# A nanobody against a STAS/SEC14 domain protein

A tryptophan on one of the target's helices marked the binding site, with threonines, a valine and a methionine nearby and acidic residues on a neighbouring helical stretch. The target was a STAS/SEC14 domain-containing protein from Rhodospirillales, and the binder was a nanobody (VHH).

Target sequence: MIELLPETKGNLIAVKMSGTVTEADMDMYFGRVEEIFLQERIEHLLLDWSELDGWAPGARTVGTWFGMHHRALMGRVAVLADNIWEDETVRITDIFQSATVRRFTPAEREKAMAWIREG

Starting nanobody: QVQLVESGGGLVQPGGRLRLSCAASGFESGDILLQWYRQSPGTERELVAAIVISPEFTDYGDSVKGRFTISRDNAKTTVYLEMNSLKPEDTATYYCSARAGLRQYWGRGTQVTVSS

Predicted starting complex, target first:
């Protein structure tokens, strides 16, 4: 499942991914987030993977393709993730070539938000 | 006009090999996600393989990992599916798909039949 978080405000999009994320979840997320990008000058992203179990086939490629549309993002990308997602966090860095990407543990949500606000 | 044309399907024995091709045309410049799906009668379409070009990233359905390889030509106009160690369970219509500009496009499909 993918959901927009209440921290989504101003120039920040905050998204939580939970359970097994499917290709259909990514399609729905893409449509909602793209509308925000059209209305706002988004600079920062929070990806909350604290309850993520995995990716169904195709979900990761749709997500990568969508992220590439926004690879010129200039701000900060925080990933709340257990270390089992280290390789996926590196992949986020490859997608967002101009942004500064940093992983935080799930317990470090407030630290991640403070870091985003500094940017 | 966007067009996706699959080729290379056919009848093959278990353990055999096939290479499917998808010629993609009519796309405006930009990033494209290219995919292979398959569908057997009475089932839903399932992802077989997908490729994003820059950065290059691939993914595969669980049942084909290690046996199938997706790739593309240097001009990024043709995508391939190399299918090795084919099994009767791989029998399906294989569809090329592309995502570009928030839209998904489909080819007409090519039949692959794995039977002795």
């Amino acid at each position: 499942m993918i959901e927009l978080l209440p921290e989504t405000k101003g120039n920040l999009i905050a998204v939580k991914m939970s359970g097994t994320v499917t290709e259909a979840d990514m399609d729905m997320y893409f449509g909602r987030v793209e509308e925000i990008f059209l209305q706002e000058r988004i600079e920062h992203l929070l990806l909350d993977w604290s309850e993520l179990d995995g990716w169904a086939p195709g979900a990761r490629t749709v997500g990568t393709w969508f992220g590439m549309h926004h690879r010129a993002l200039m701000g900060r990308v925080a990933v709340l993730a257990d270390n089992i997602w280290e390789d996926e966090t590196v992949r986020i860095t490859d997608i967002f070539q101009s942004a500064t990407v940093r992983r935080f543990t799930p317990a470090e949500r407030e630290k991640a938000m403070a870091w985003i606000r500094e940017g | 006009q966007v067009q996706l044309v699959e080729s290379g399907g056919g009848l093959v024995q278990p353990g055999g090999r096939l290479r499917l091709s998808c010629a993609a045309s009519g796309f405006e410049s930009g990033d494209i996600l290219l995919q292979w799906y398959r569908q057997s009668p009475g089932t839903e379409r399932e992802l077989v393989a997908a490729i994003v070009i820059s950065p290059e990233f691939t993914d595969y359905g669980d049942s084909v990992k290690g046996r199938f390889t997706i790739s593309r030509d240097n001009a990024k106009t043709t995508v391939y599916l190399e299918m090795n160690s084919l099994k009767p369970e791989d029998t399906a219509t294989y569809y090329c798909s592309a995502r570009a500009g928030l839209r998904q496009y489909w080819g007409r499909g090519t039949q692959v039949t794995v039977s002795s």

Residues were numbered sequentially along each chain, not by an antibody scheme. All structures and all shifts in binding were computed, and none was checked by measurement.

At the start, the binder's CDR1 and CDR2 lay along the target helix bearing Thr61, Trp65 and Met68. From CDR3, Arg99 reached the target's Glu23 and Asp27, while the binder's Gln35 and Tyr37 also hydrogen-bonded to Glu23. A script chose the mutations, and each candidate was built on and compared with the best design so far, called the reference.

## 1. Ile32→Leu

Ile32, in the binder's CDR1, only grazed the target's Trp65. With leucine there, predicted affinity was about the same, and the reference stayed. Leu32 was equally peripheral, suggesting that side-chain branching mattered little here, although the binder's Asp31 lost its packing against target Met68.

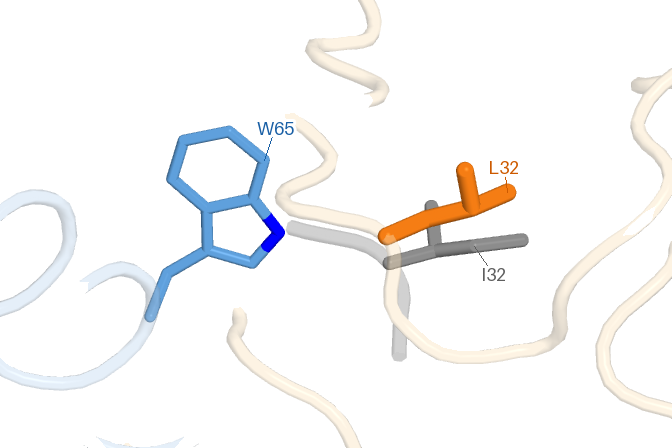
Ile32→Leu beside target Trp65, with the old side chain gray, the new one orange and the target's residues blue. Each close-up shows one of several predicted models, with close polar atoms joined by dashes; only those that persist from model to model count as bonds in the text.

## 2. Gln104→Arg

Gln104 of CDR3 had no lasting contact with the target. The arginine candidate ranked lower and was dropped. Arg104 did form salt bridges with the target's Glu23 and Asp27, but the binder's Arg99 already served those carboxylates, so another positive charge may have crowded an occupied site.

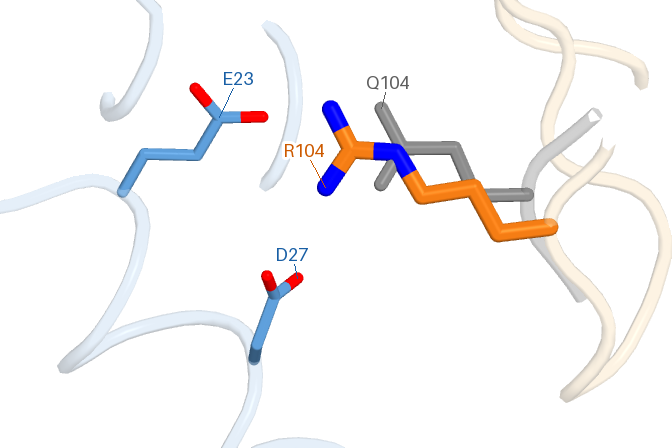
Gln104→Arg with target Glu23 and Asp27.

## 3. Ala100→Val

In CDR3, Ala100 brushed against the target's Trp65. Valine left predicted affinity essentially unchanged and was not kept. The larger side chain found no stable contact, so its added hydrophobic surface probably went unused.

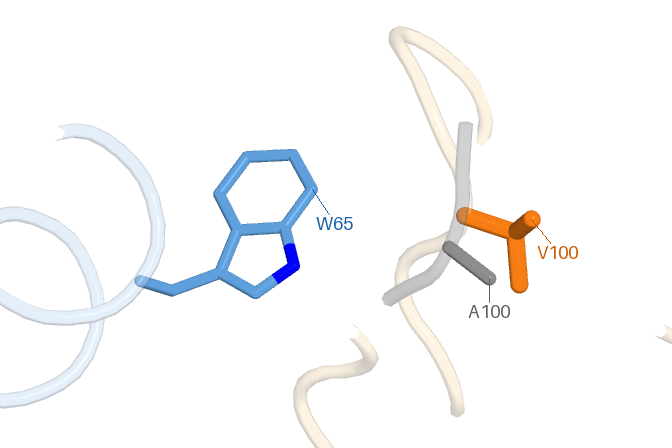
Ala100→Val near target Trp65.

## 4. Phe57→Arg and Leu102→Pro

Phe57 of CDR2 rested against the target's Arg60, Thr61, Thr64 and Arg91, and Leu102 of CDR3 against its Glu34. Together the mutations were predicted to diminish binding, and both were discarded.

Arg57 retained only Thr64, Pro102 had no persistent partner, and the binder's Val52 came away from target Thr61. An aromatic ring can lie against arginine side chains, whereas another arginine risks repelling them. That may have contributed, but the proline's share could not be separated.

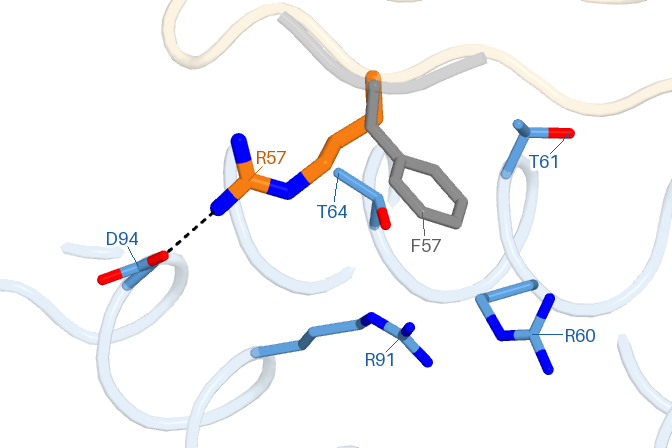
Phe57→Arg among target Arg60, Thr61, Thr64, Arg91 and Asp94.

## 5. Leu33→Pro and Arg99→Ser

Leu33 of CDR1 sat against the target's Thr61, Val62 and Trp65. Arg99 of CDR3 formed salt bridges with target Glu23 and Asp27 and also leaned on Trp65. Predicted affinity fell sharply, and the reference was retained.

The model could not place this candidate reliably. Serine lacks arginine's charge and reach, while proline removes a backbone NH and can distort a strand, so either mutation could have been responsible.

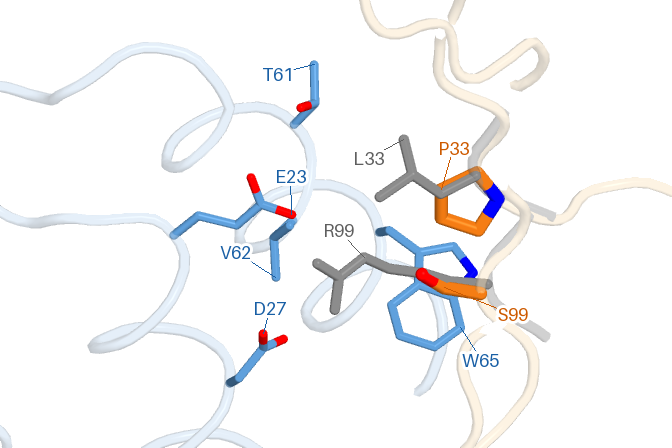
Arg99→Ser and Leu33→Pro, laid onto the earlier design's pose, with target Glu23, Asp27, Thr61, Val62 and Trp65.

## 6. Ile32→Thr

This mutation put a smaller, polar residue in place of Ile32, at the fringe of the target's Trp65. The candidate ranked about level and was not adopted. Thr32 made similarly faint contact. The binder's Asp31 lost its packing on target Met68 and its salt bridge to target Arg71, which suggested that neither was essential.

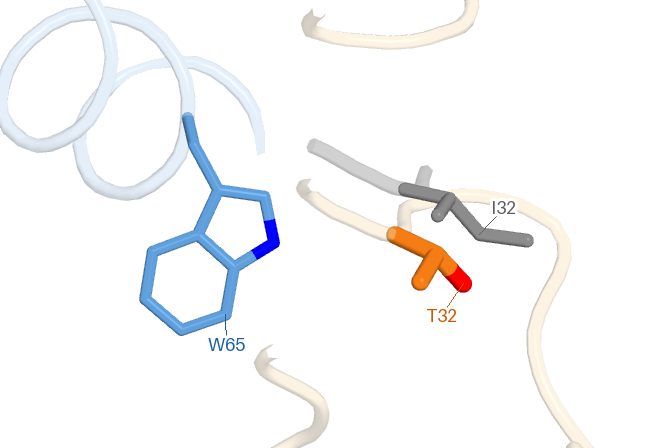
Ile32→Thr next to target Trp65.

## 7. Arg99→Gln

Here the only mutation was at Arg99, the CDR3 residue linking the target's Glu23, Asp27 and Trp65. Glutamine was predicted to destabilize the complex severely and was rejected. No trustworthy binding arrangement emerged. Glutamine can donate hydrogen bonds but is shorter and neutral, so the site probably needed arginine's positive charge, its length, or both.

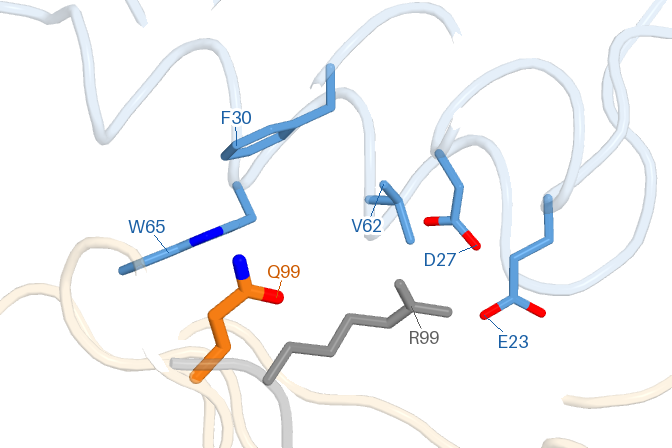
Arg99→Gln with target Glu23, Asp27, Phe30, Val62 and Trp65.

## 8. Gln104→Leu

Leucine replaced Gln104, the CDR3 residue with no regular partner on the target. Predicted affinity was much lower, so glutamine stayed. The candidate's position on the target was uncertain, and contacts did not explain the loss. A neutral polar side chain may have suited the surroundings of target Glu23 better than a hydrophobic or charged one.

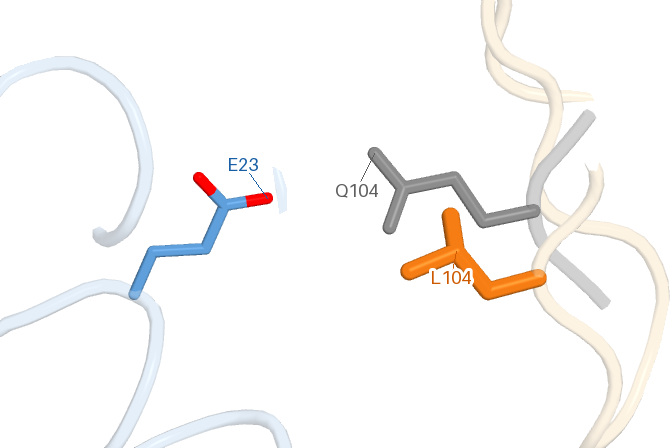
Gln104→Leu near target Glu23.

## 9. Asp59→Tyr and Leu102→Arg

Asp59 of CDR2 hydrogen-bonded to the backbone of Gly58 in a target loop, while Leu102 of CDR3 lay against target Glu34. The candidate ranked far lower and was set aside.

It gave no dependable model of the complex. Tyrosine may have been too bulky beside the loop, or arginine a poor substitute for leucine's packing despite the nearby glutamate. The pairing left the cause open.

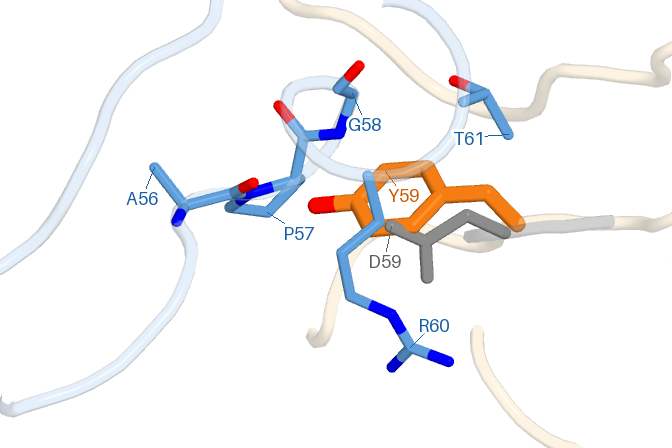
Asp59→Tyr, laid onto the earlier design's pose, with target Ala56, Pro57, Gly58, Arg60 and Thr61.

## 10. Asp31→Asn and Ile32→Val

In CDR1, Asp31 hydrogen-bonded through its backbone to the target's Trp65, touched Met68 and formed a salt bridge with Arg71. Its neighbour Ile32 skimmed Trp65. The pair was predicted to boost binding, and this candidate became the reference.

Asn31 kept the backbone hydrogen bond, added one to the backbone of Trp65, and packed against Trp65 and target His69 in place of Met68 and Arg71. Val32 remained marginal, and the binder's Val52 lost contact with Met68. Unlike aspartate, asparagine has a side chain that can donate to a backbone carbonyl. That was a plausible benefit, but neither mutation was tested alone.

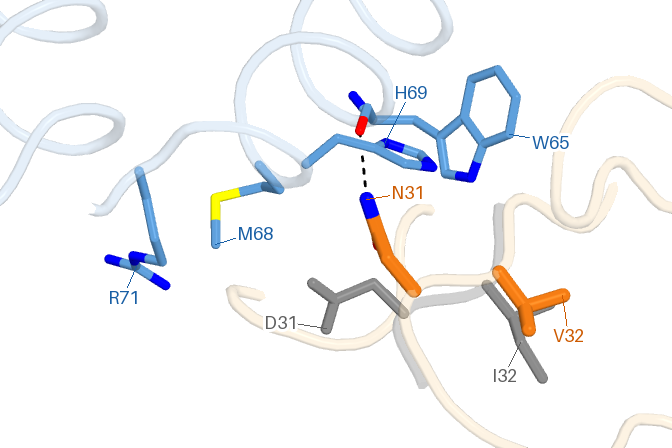
Asp31→Asn and Ile32→Val with target Trp65, Met68, His69 and Arg71.

## 11. Gln104→Arg

Arginine was tried again at Gln104, which still made no sustained target contact in the updated reference. Predicted affinity fell steeply, and the mutation was dropped.

Arg104 paired with target Glu23 alone. Meanwhile, the binder's Asn31 lost its bond to the Trp65 backbone, its Val52 left target Thr64, and its Asp59 lost a salt bridge that the reference made with target Arg60. Accommodating the arginine may have shifted the whole nanobody.

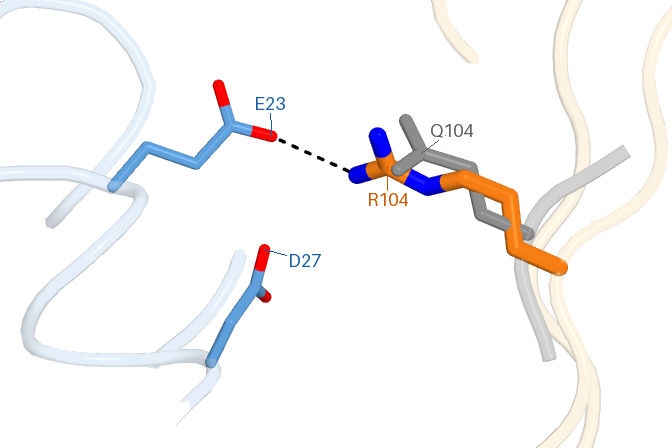
Gln104→Arg alongside target Glu23 and Asp27.

## 12. Ser54→Ile

Ser54 of CDR2 was by now only loosely in touch with the target's Met68 and Arg71. Isoleucine made no clear difference to predicted affinity and was not carried forward. Ile54 stayed just as remote. The binder's Pro55 gained packing on target Thr64 while its Asn31 lost the bond to the Trp65 backbone, changes that perhaps offset each other.

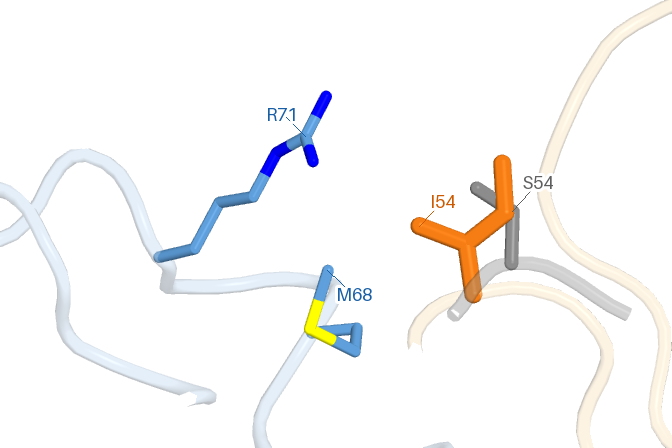
Ser54→Ile near target Met68 and Arg71.

## 13. Arg99→Trp and Gly101→His

Both mutations lay in CDR3, where Arg99 engaged the target's Glu23, Asp27 and Trp65, and Gly101 lightly touched its Phe30, Trp65 and His69. The candidate was predicted to diminish binding greatly and was discarded.

Its placement could not be established. Tryptophan offers bulk but no charge to balance the carboxylates, consistent with the glutamine result, although the histidine may also have contributed.

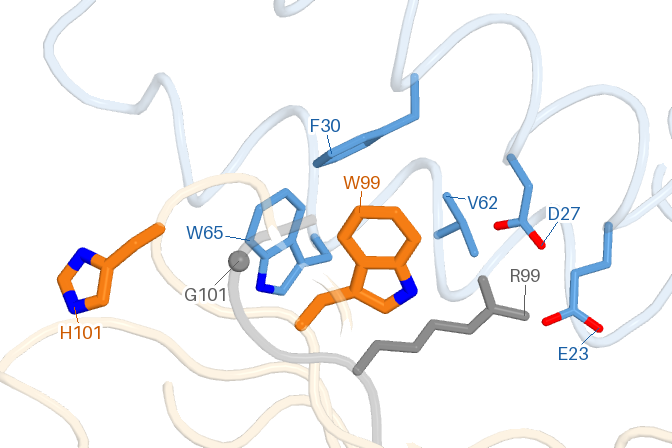
Arg99→Trp and Gly101→His with target Glu23, Asp27, Phe30, Val62 and Trp65.

## 14. Asn31→Phe

Asn31 of CDR1 was hydrogen-bonded to the target's Trp65 and packed against that residue and His69. The phenylalanine candidate ranked about the same, so asparagine remained.

Phe31 gave up the hydrogen bonds and lay against target Met68 and Arg71. The binder's Val52 also lost target Trp65, and its Asp59 the salt bridge to target Arg60. Aromatic packing apparently compensated, implying that asparagine's bonds were not the only way to serve this position.

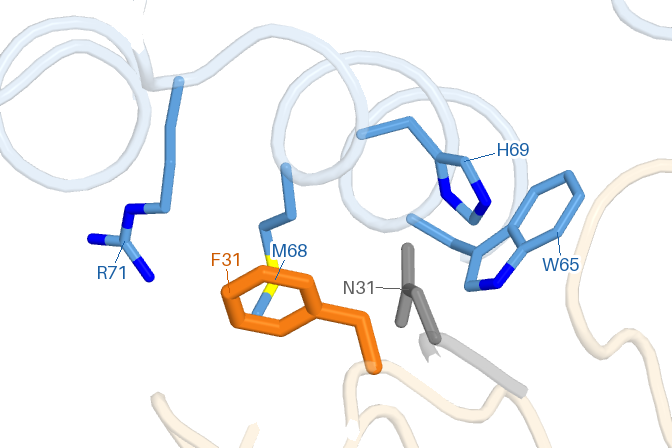
Asn31→Phe among target Trp65, Met68, His69 and Arg71.

## 15. Gly101→Glu

Gly101 of CDR3 made only glancing contact with the target's Phe30, Trp65 and His69. With glutamate, predicted affinity rose, and the candidate became the reference.

Glu101 itself held no consistent contact. The binder's adjacent Leu102 gained packing on target His69, while its Val52 lost target Trp65. Replacing a flexible glycine may have steadied the loop, but the contacts offered no direct explanation.

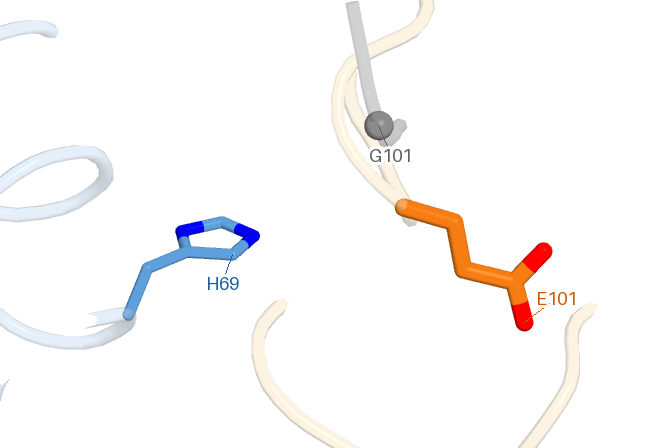
Gly101→Glu near target His69.

## 16. Ala100→Tyr

Tyrosine replaced Ala100, the CDR3 residue at the edge of the target's Trp65. Predicted affinity held roughly steady, and alanine was kept. Even this large ring scarcely reached Trp65. Together with the valine result, that suggested a side chain directed away from the interface.

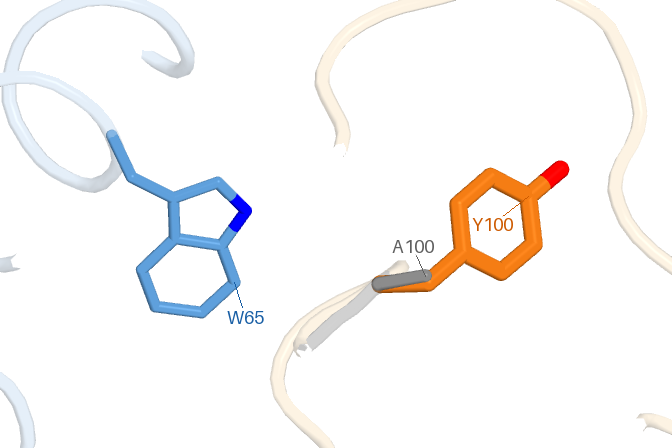
Ala100→Tyr beside target Trp65.

## 17. Pro55→Ile

Pro55 of CDR2 rested on the target's Met68. Isoleucine was predicted to stabilize the complex, and this candidate became the reference.

Ile55 kept the Met68 contact. The binder's Phe57 gained packing on target Thr64, and its Leu102 left target Phe30 for Trp65 and Phe66. Isoleucine preserves a hydrophobic partner for methionine while lifting proline's backbone constraint, which may have let the nanobody settle more closely against the helix.

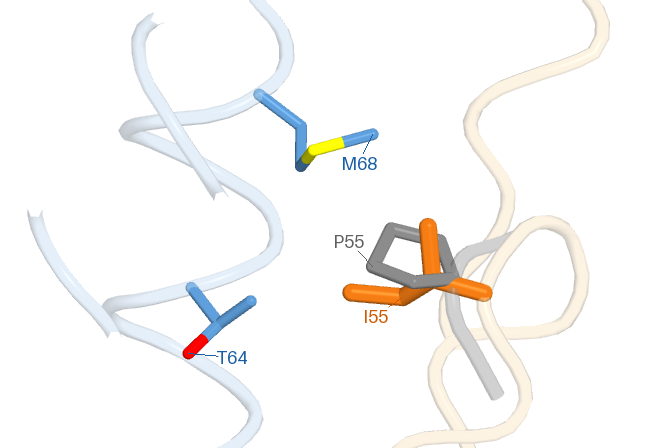
Pro55→Ile with target Thr64 and Met68.

## 18. Leu33→Ile

Leu33 of CDR1 fitted against the target's Thr61, Val62 and Trp65. With its isomer, predicted affinity was lower, so leucine was retained.

Ile33 kept Val62 and Trp65 but no longer reached Thr61. The binder's Arg99 lost a backbone hydrogen bond to Trp65, although its Asn31 gained packing on that tryptophan and its Leu102 on target Phe30. Branching closer to the backbone probably gave a poorer fit, so hydrophobicity alone seemed insufficient.

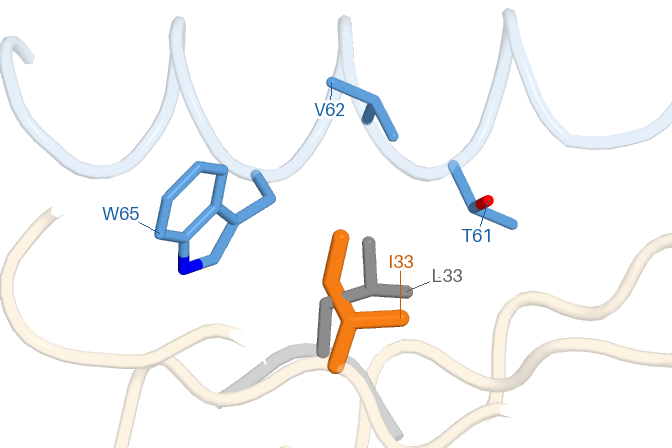
Leu33→Ile with target Thr61, Val62 and Trp65.

## The final design

The best design was candidate 17, carrying Asp31→Asn, Ile32→Val, Pro55→Ile and Gly101→Glu. It ranked far higher than the starting nanobody, and its interface was predicted with confidence.

Final nanobody: QVQLVESGGGLVQPGGRLRLSCAASGFESGNVLLQWYRQSPGTERELVAAIVISIEFTDYGDSVKGRFTISRDNAKTTVYLEMNSLKPEDTATYYCSARAELRQYWGRGTQVTVSS

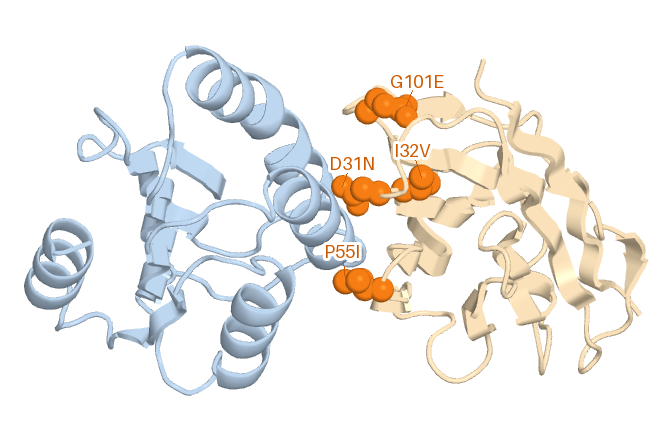
The whole final complex, with the target pale blue, the binder pale orange and the side chains that differ from the start as orange spheres.

## What this target wants from a binder

The predictions favored arginine at binder position 99, pairing with the target's Glu23 and Asp27 while lying against Trp65, and leucine at 33, fitted to target Thr61, Val62 and Trp65. Around these, they favored the binder's hydrophobic Ile55 on target Met68 and glutamate over glycine at 101. Asparagine and phenylalanine served comparably at binder position 31, and positions 32, 54 and 100 tolerated the substitutions tried.

The binder's Phe57 against target Arg60 and Arg91, Asp59 at the target's Gly58 loop, and Leu102 against target Glu34, Trp65, Phe66 and His69 also looked worth keeping, though they were changed only in paired mutations. Gln35 and Tyr37 of the binder hydrogen-bonded to target Glu23, and its Leu47, Ala50 and Val52 supplied further packing, but these were never varied.

The predictions argued against removing Arg99, reshaping Leu33, or replacing the binder's Gln104 with arginine or leucine, even where the replacement offered a new salt bridge.